# Minibinder interface mutations against the glutamate mutase sigma subunit

The target is the sigma subunit of glutamate mutase from Porphyromonas, possibly a single domain of it, and the binder is a 94-residue miniprotein.

Target sequence: MESKKTTTGKASDITIVIGVIGADAHAVGNKIIDYALNDAGYHVINLGVMVSQEQYIEAAIETNADAILVSSMYGQGEIDCQGLRDKCNEAGLKGIPLFAGGNLVVGKQKFEDVLERFKKMGFDYVYPPGTPIETTIADIDKTFGIKR

Starting binder sequence: QSKVEILVKLIKEKDEKEFIKAYKEYVKKGLKPYDVVDVFLYFAESDEELLDNLVTMYKIVKKNGLINDEMKKLFKIIFKELFDDDDDFDEVLN

Predicted starting complex, target first:
Amino acid sequence: MESKKTTTGKASDITIVIGVIGADAHAVGNKIIDYALNDAGYHVINLGVMVSQEQYIEAAIETNADAILVSSMYGQGEIDCQGLRDKCNEAGLKGIPLFAGGNLVVGKQKFEDVLERFKKMGFDYVYPPGTPIETTIADIDKTFGIKR
Amino acid sequence: QSKVEILVKLIKEKDEKEFIKAYKEYVKKGLKPYDVVDVFLYFAESDEELLDNLVTMYKIVKKNGLINDEMKKLFKIIFKELFDDDDDFDEVLN
């Protein structure tokens, strides 16, 4: 990862790549997240829907992104996210913060079990359904030392 | 969260008076329009239900003089994703 970060305290210096992973075309949540991150002052690169792991990585390299935020709404998000951390590491994005949200819990699974599996895959923050976007923004703020 | 959930319940029940009371309180505490929309998204069982609830909420908030430019911009984005033709809903937004 190219180290561009000094502790500036400004969200506008932080670039976040977002999108909906896999064969998932649920655009509404992605549009809401895009709006919220821009409102918070972040520089958002929105890849839209049906995003492959390779597309996240290519965009992150091209834009010198500071974080990748993955959304999934259709129930296959855990499968679609397998291997993403390893691919990031191999592509020179070692340690890039990975966030996952949306509807990640399938069936009657407990979120705690889903969280554990995503953490083992290398995700830094994983959100249960219904988490306010302000919680995600606060976590991103803390990750990058954003002063408000 | 339990407080934001009440907003969805009040819209489903079409309790305009209690909805506006709760909505104003949450806005004073920093509730953003996108957090409201996200909660409706989370609790909706279909795109049709989401749309019905958001249109109802928008009309109530507009009727009470509480629509600002941020809310108009956000809801225009959302309605474009939920409808084939936004012209049918221009009256709701304006």

The target site comprises a helical stretch from A27 to D39, helical residues I133, E134 and I137, and loops bearing M73, G102, N103 and P129 to P132. The binder meets it mainly through helices 3 and 5. All structures and binding effects here are computed and await experimental confirmation. Each candidate is compared with the parent sequence, the best design up to that point.

## The interface around target Y35 and D39

K32N+I77V pushes predicted binding sharply downward. In the parent sequence, binder loop residue K32 forms a salt bridge with target D39, and I77 in helix 5 rests against target K31 and Y35. The candidate removes a charge and shortens a hydrophobic side chain, but its placement is unreliable and the effects cannot be separated.

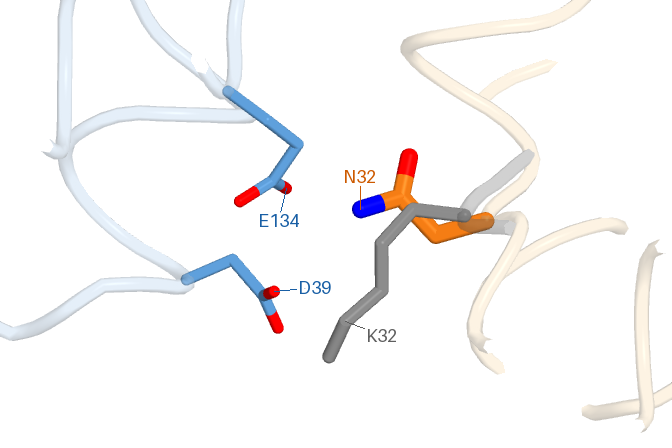
K32N, overlaid on the parent pose near target D39 and E134, with the old side chain gray, the new one orange and target residues blue. Only one of the repeated predictions is pictured each time, with dashes for its possible hydrogen bonds; a bond that most other predictions lack is treated as absent in the text.

For predicted binding, Q1M+L74M is harmful. The binder's first residue loses its contact with target P132, while methionine at position 74 in helix 5 still meets target Y35. Either the lost contact or the more flexible side chain could be responsible.

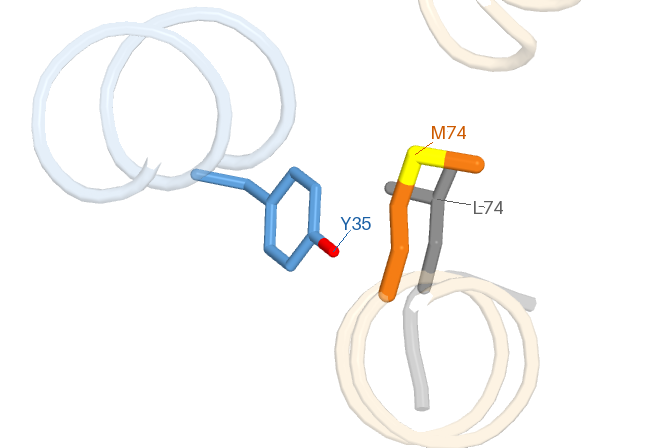
L74M beside target Y35.

Under Y34R, modelled binding is worse. Binder Y34, in helix 3, lies against target Y35, A36, D39, I133 and E134 and hydrogen-bonds to E134. Arginine might seem suited to the nearby acids, but it yields no dependable pose, suggesting that the ring's packing matters more than added charge.

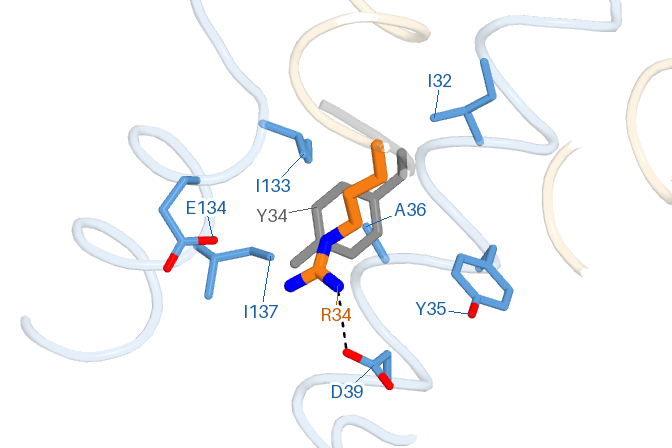
Y34R among target I32, Y35, A36, D39, I133 and E134.

L74M alone drives expected binding downward and leaves the binder's position uncertain. This mutation is therefore unfavorable even without Q1M. Branched leucine may fit against target Y35 better than the linear methionine does.

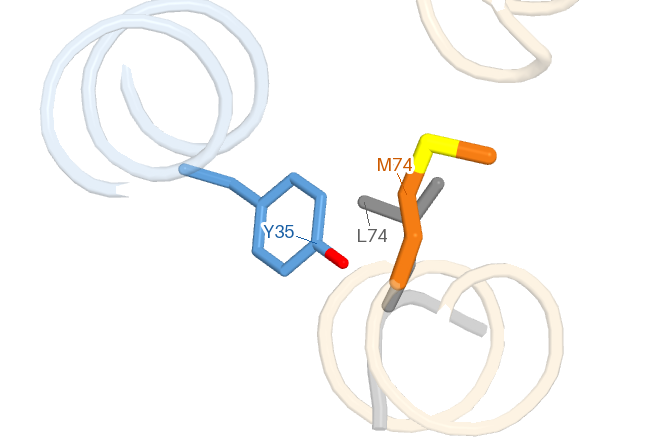
L74M next to target Y35.

For computed binding, Y42S+L74W is very harmful. Serine removes the helix 3 ring that covers target P129 and G130, while tryptophan adds bulk where leucine meets target Y35. A gap and crowding are both plausible, but no reliable complex is available to distinguish them.

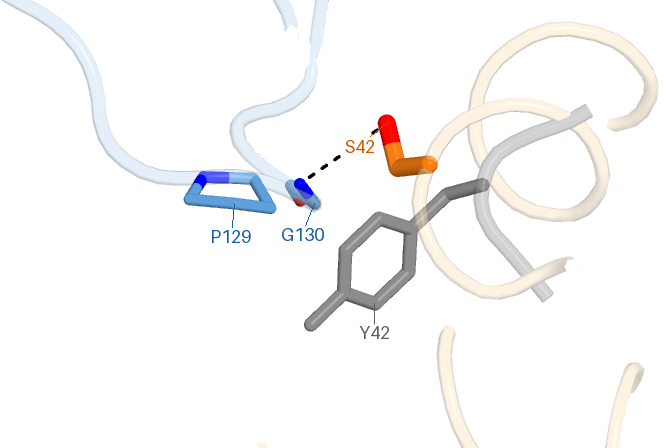
Y42S near target P129 and G130.

## Helix 3 and the target surface around I133

Under D38Y, predicted binding is far better. Aspartate touches only target I133, whereas tyrosine also reaches target G29, I32 and I33. The gain probably comes from covering this nonpolar patch with a ring in place of a charge that is costly to bury. Binder D35 also gains packing against target I133 and a hydrogen bond to the E134 backbone, and binder Y42 reaches target M73. This candidate becomes the parent sequence.

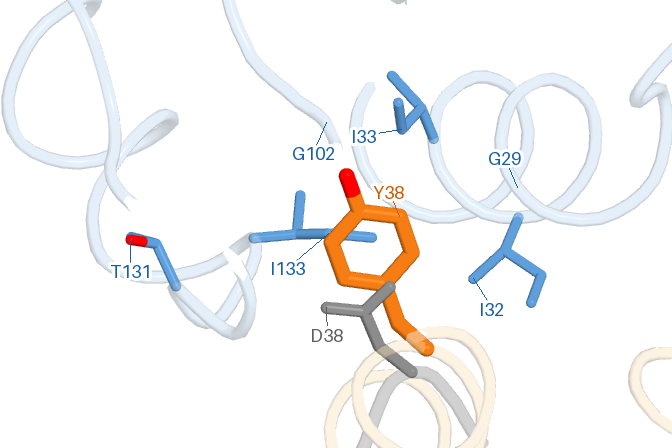
D38Y with target G29, I32, I33 and I133.

D35S+Y42L leaves modelled binding essentially where it was. Serine keeps the hydrogen bond to the target I133 backbone and replaces an acid near target E134 with a hydrogen-bonding partner, but loses packing against I133. Leucine retains target M73 and G102 while giving up N103, P129 and G130. The binder's N-terminal residues gain contacts with target G130 and P132, so gains and losses may cancel. The parent sequence is retained.

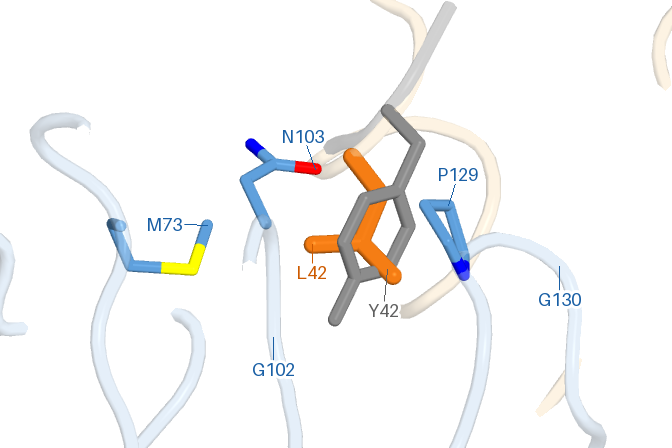
Y42L with target M73, G102, N103, P129 and G130.

## Contacts along the target helix from V28 to D39

For expected binding, K32E+Y34F is severely harmful. Glutamate puts a negative charge where binder K32 pairs with target D39. Phenylalanine removes the hydroxyl from the ring lying against target Y35, A36 and I133. Repulsion is a plausible cause, but the pose is unresolved and neither mutation is isolated.

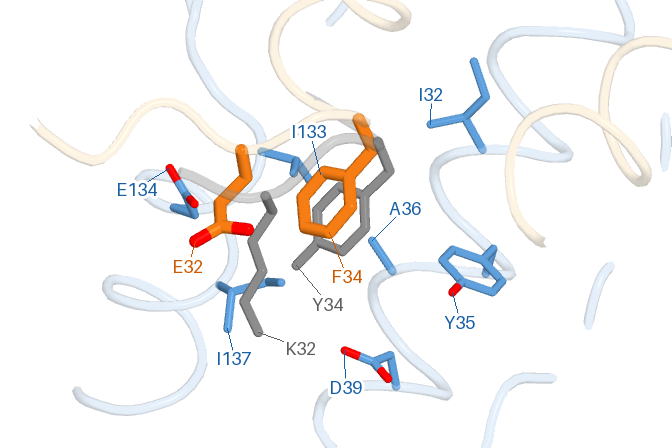
K32E+Y34F near target Y35, A36, D39, I133 and E134.

Under Y34F+E81A, computed binding is much worse, again without a trustworthy pose. Binder E81, in helix 5, contacts target V28 and forms a salt bridge with target K31, which alanine cannot do. Y34F is common to this candidate and the previous one, making the hydroxyl a suspect without establishing its role.

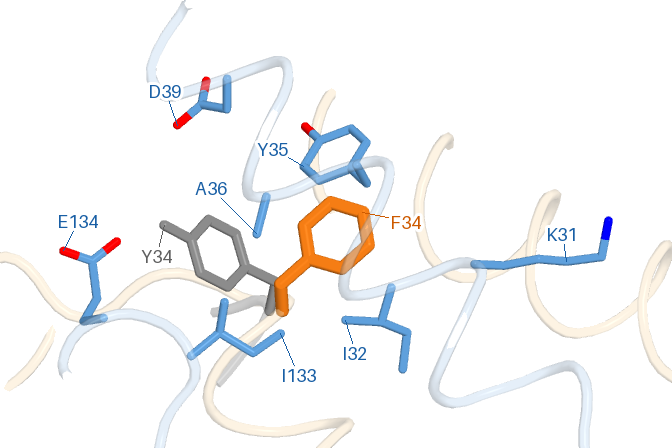
Y34F, overlaid on the parent pose near target Y35, A36, D39, I133 and E134.

E81L moves predicted binding downward. Leucine preserves the packing against target V28 and K31 but cannot form the salt bridge, and binder L74 loses contact with target I32. The charge at position 81 appears to supply something that packing alone does not.

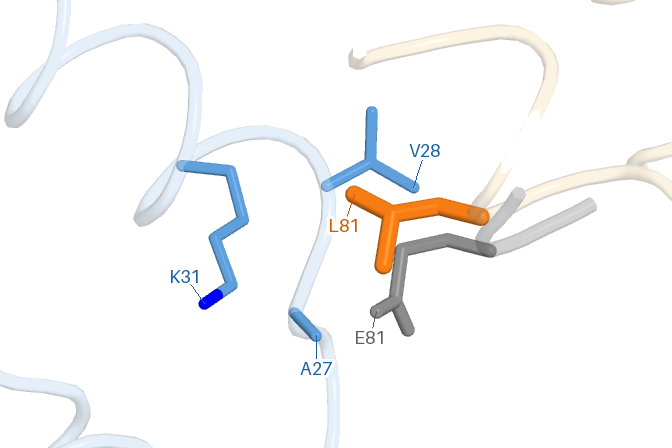
E81L with target A27, V28 and K31.

For modelled binding, Y34V is strongly detrimental. Where tyrosine sits against target Y35, A36 and I133, valine only grazes I32, A36 and I133. The salt bridge from binder K32 disappears, as do the packing of binder D35 against target I133 and of binder Y38 against target G29. The large ring likely helps seat its neighbors.

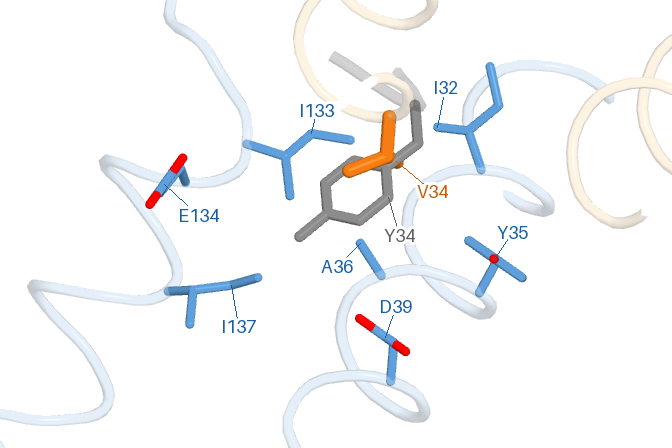
Y34V among target I32, Y35, A36 and I133.

## Helices 3 and 5 and the adjoining loop

Under L41I+Y42L, expected binding is better. At position 41 in helix 3, isoleucine extends leucine's contact with target V28 to G29 and I32. Binder L42 sits against target M73, G102 and G130, and its backbone hydrogen-bonds to target N103. Binder F43 gains contact with target G130 and binder K73 with target Y35, although the K32 salt bridge is lost. A closer nonpolar fit may explain the gain, but neither mutation is tested alone. Both join D38Y in the parent sequence.

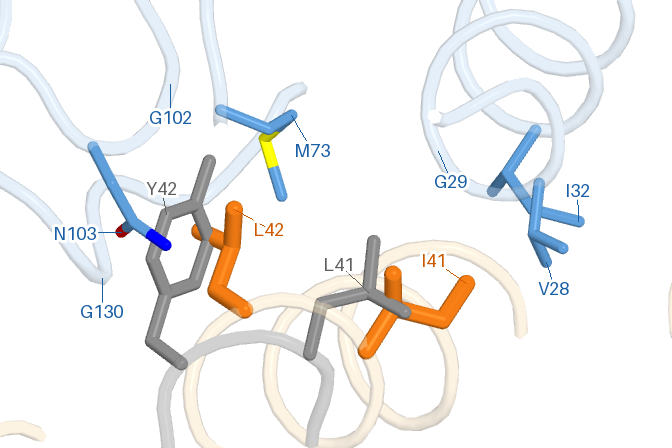
L41I+Y42L with target V28, G29, I32, M73, G102, N103 and G130.

L74S pushes computed binding steeply downward. Leucine lies against target Y35, whereas the small, polar serine only brushes I32 and Y35. Binder E70 also loses its packing against target Y35, and binder D35 against target I133, despite new contacts elsewhere. Together with L74M, this suggests that both size and shape matter here.

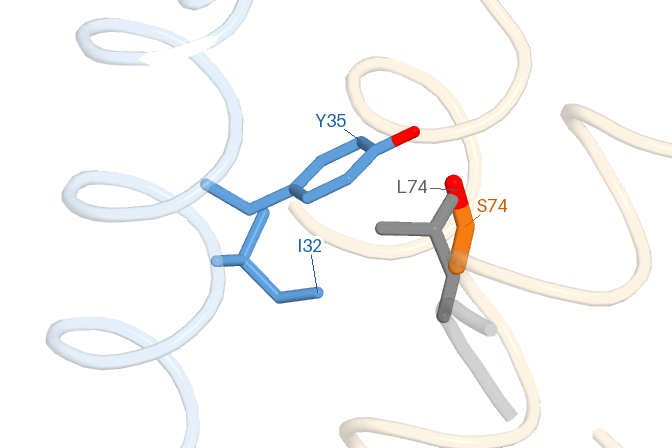
L74S near target I32 and Y35.

For predicted binding, V39Q is inconsequential. Valine in helix 3 scarcely reaches target G130, while glutamine touches it and hydrogen-bonds to its backbone. The K32 salt bridge returns, but binder V37, I41 and E70 lose packing against target I32, G29 and Y35, respectively. These changes may offset each other, and the mutation is not carried forward.

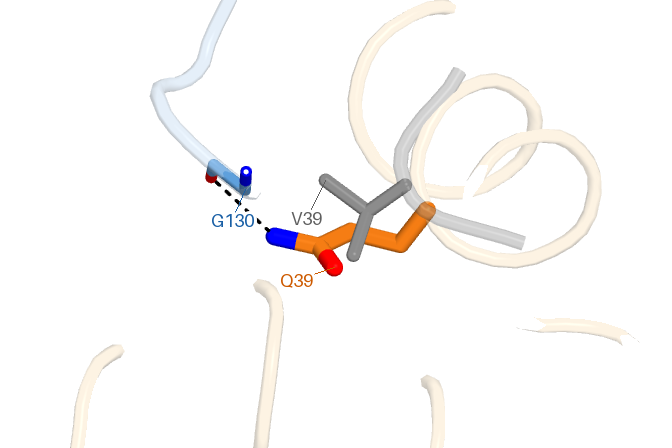
V39Q beside target G130.

Under K32N alone, modelled binding is far worse, and the binder has no reliable placement. In this parent sequence, K32 rests against target E134 without bridging to D39, so that salt bridge cannot explain the result. Lysine's length or its positive charge near an acidic surface may be what counts.

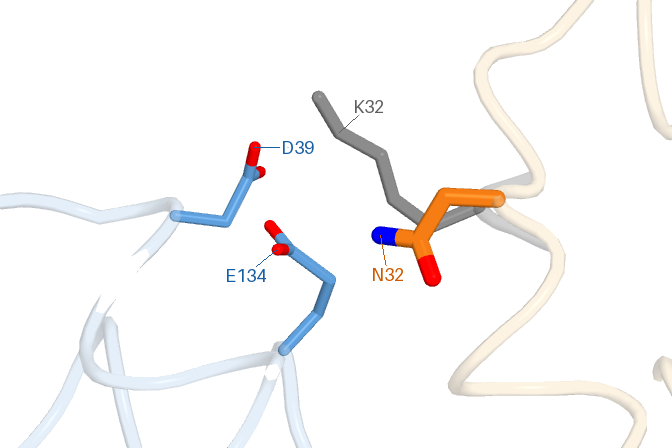
K32N, overlaid on the parent pose near target D39 and E134.

## The resulting interface

The best design carries D38Y+L41I+Y42L. Its interface is modelled with confidence, and its predicted binding is far better than that of the starting binder.

Final binder sequence: QSKVEILVKLIKEKDEKEFIKAYKEYVKKGLKPYDVVYVFILFAESDEELLDNLVTMYKIVKKNGLINDEMKKLFKIIFKELFDDDDDFDEVLN

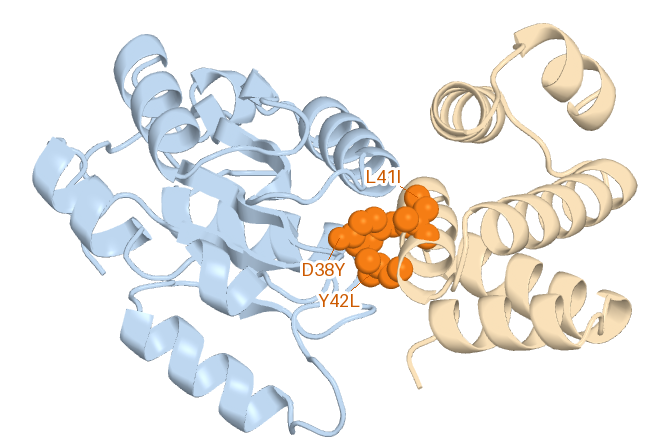
The final complex, with the target pale blue, the binder pale orange and side chains that differ from the start as orange spheres.

The predictions favor a nonpolar core supplied by binder helix 3. Tyrosine at position 38 covers target G29, I32, I33 and I133, and tyrosine at 34 spans target Y35, A36, I133 and E134. Isoleucine at 41 and leucine at 42 are favored as a pair, reaching from target V28 to the M73 and G102 loops. In helix 5, leucine at 74 suits target Y35, alongside hydrophobic contacts from binder I77, I78 and L82.

Around this core, the predictions favor lysine at binder position 32 near the target's acids and glutamate at 81 opposite target K31. They disfavor aspartate at 38, arginine or valine at 34, methionine or serine at 74, asparagine at 32 and leucine at 81. Polar substitutions that add a hydrogen bond while packing is lost bring no predicted benefit.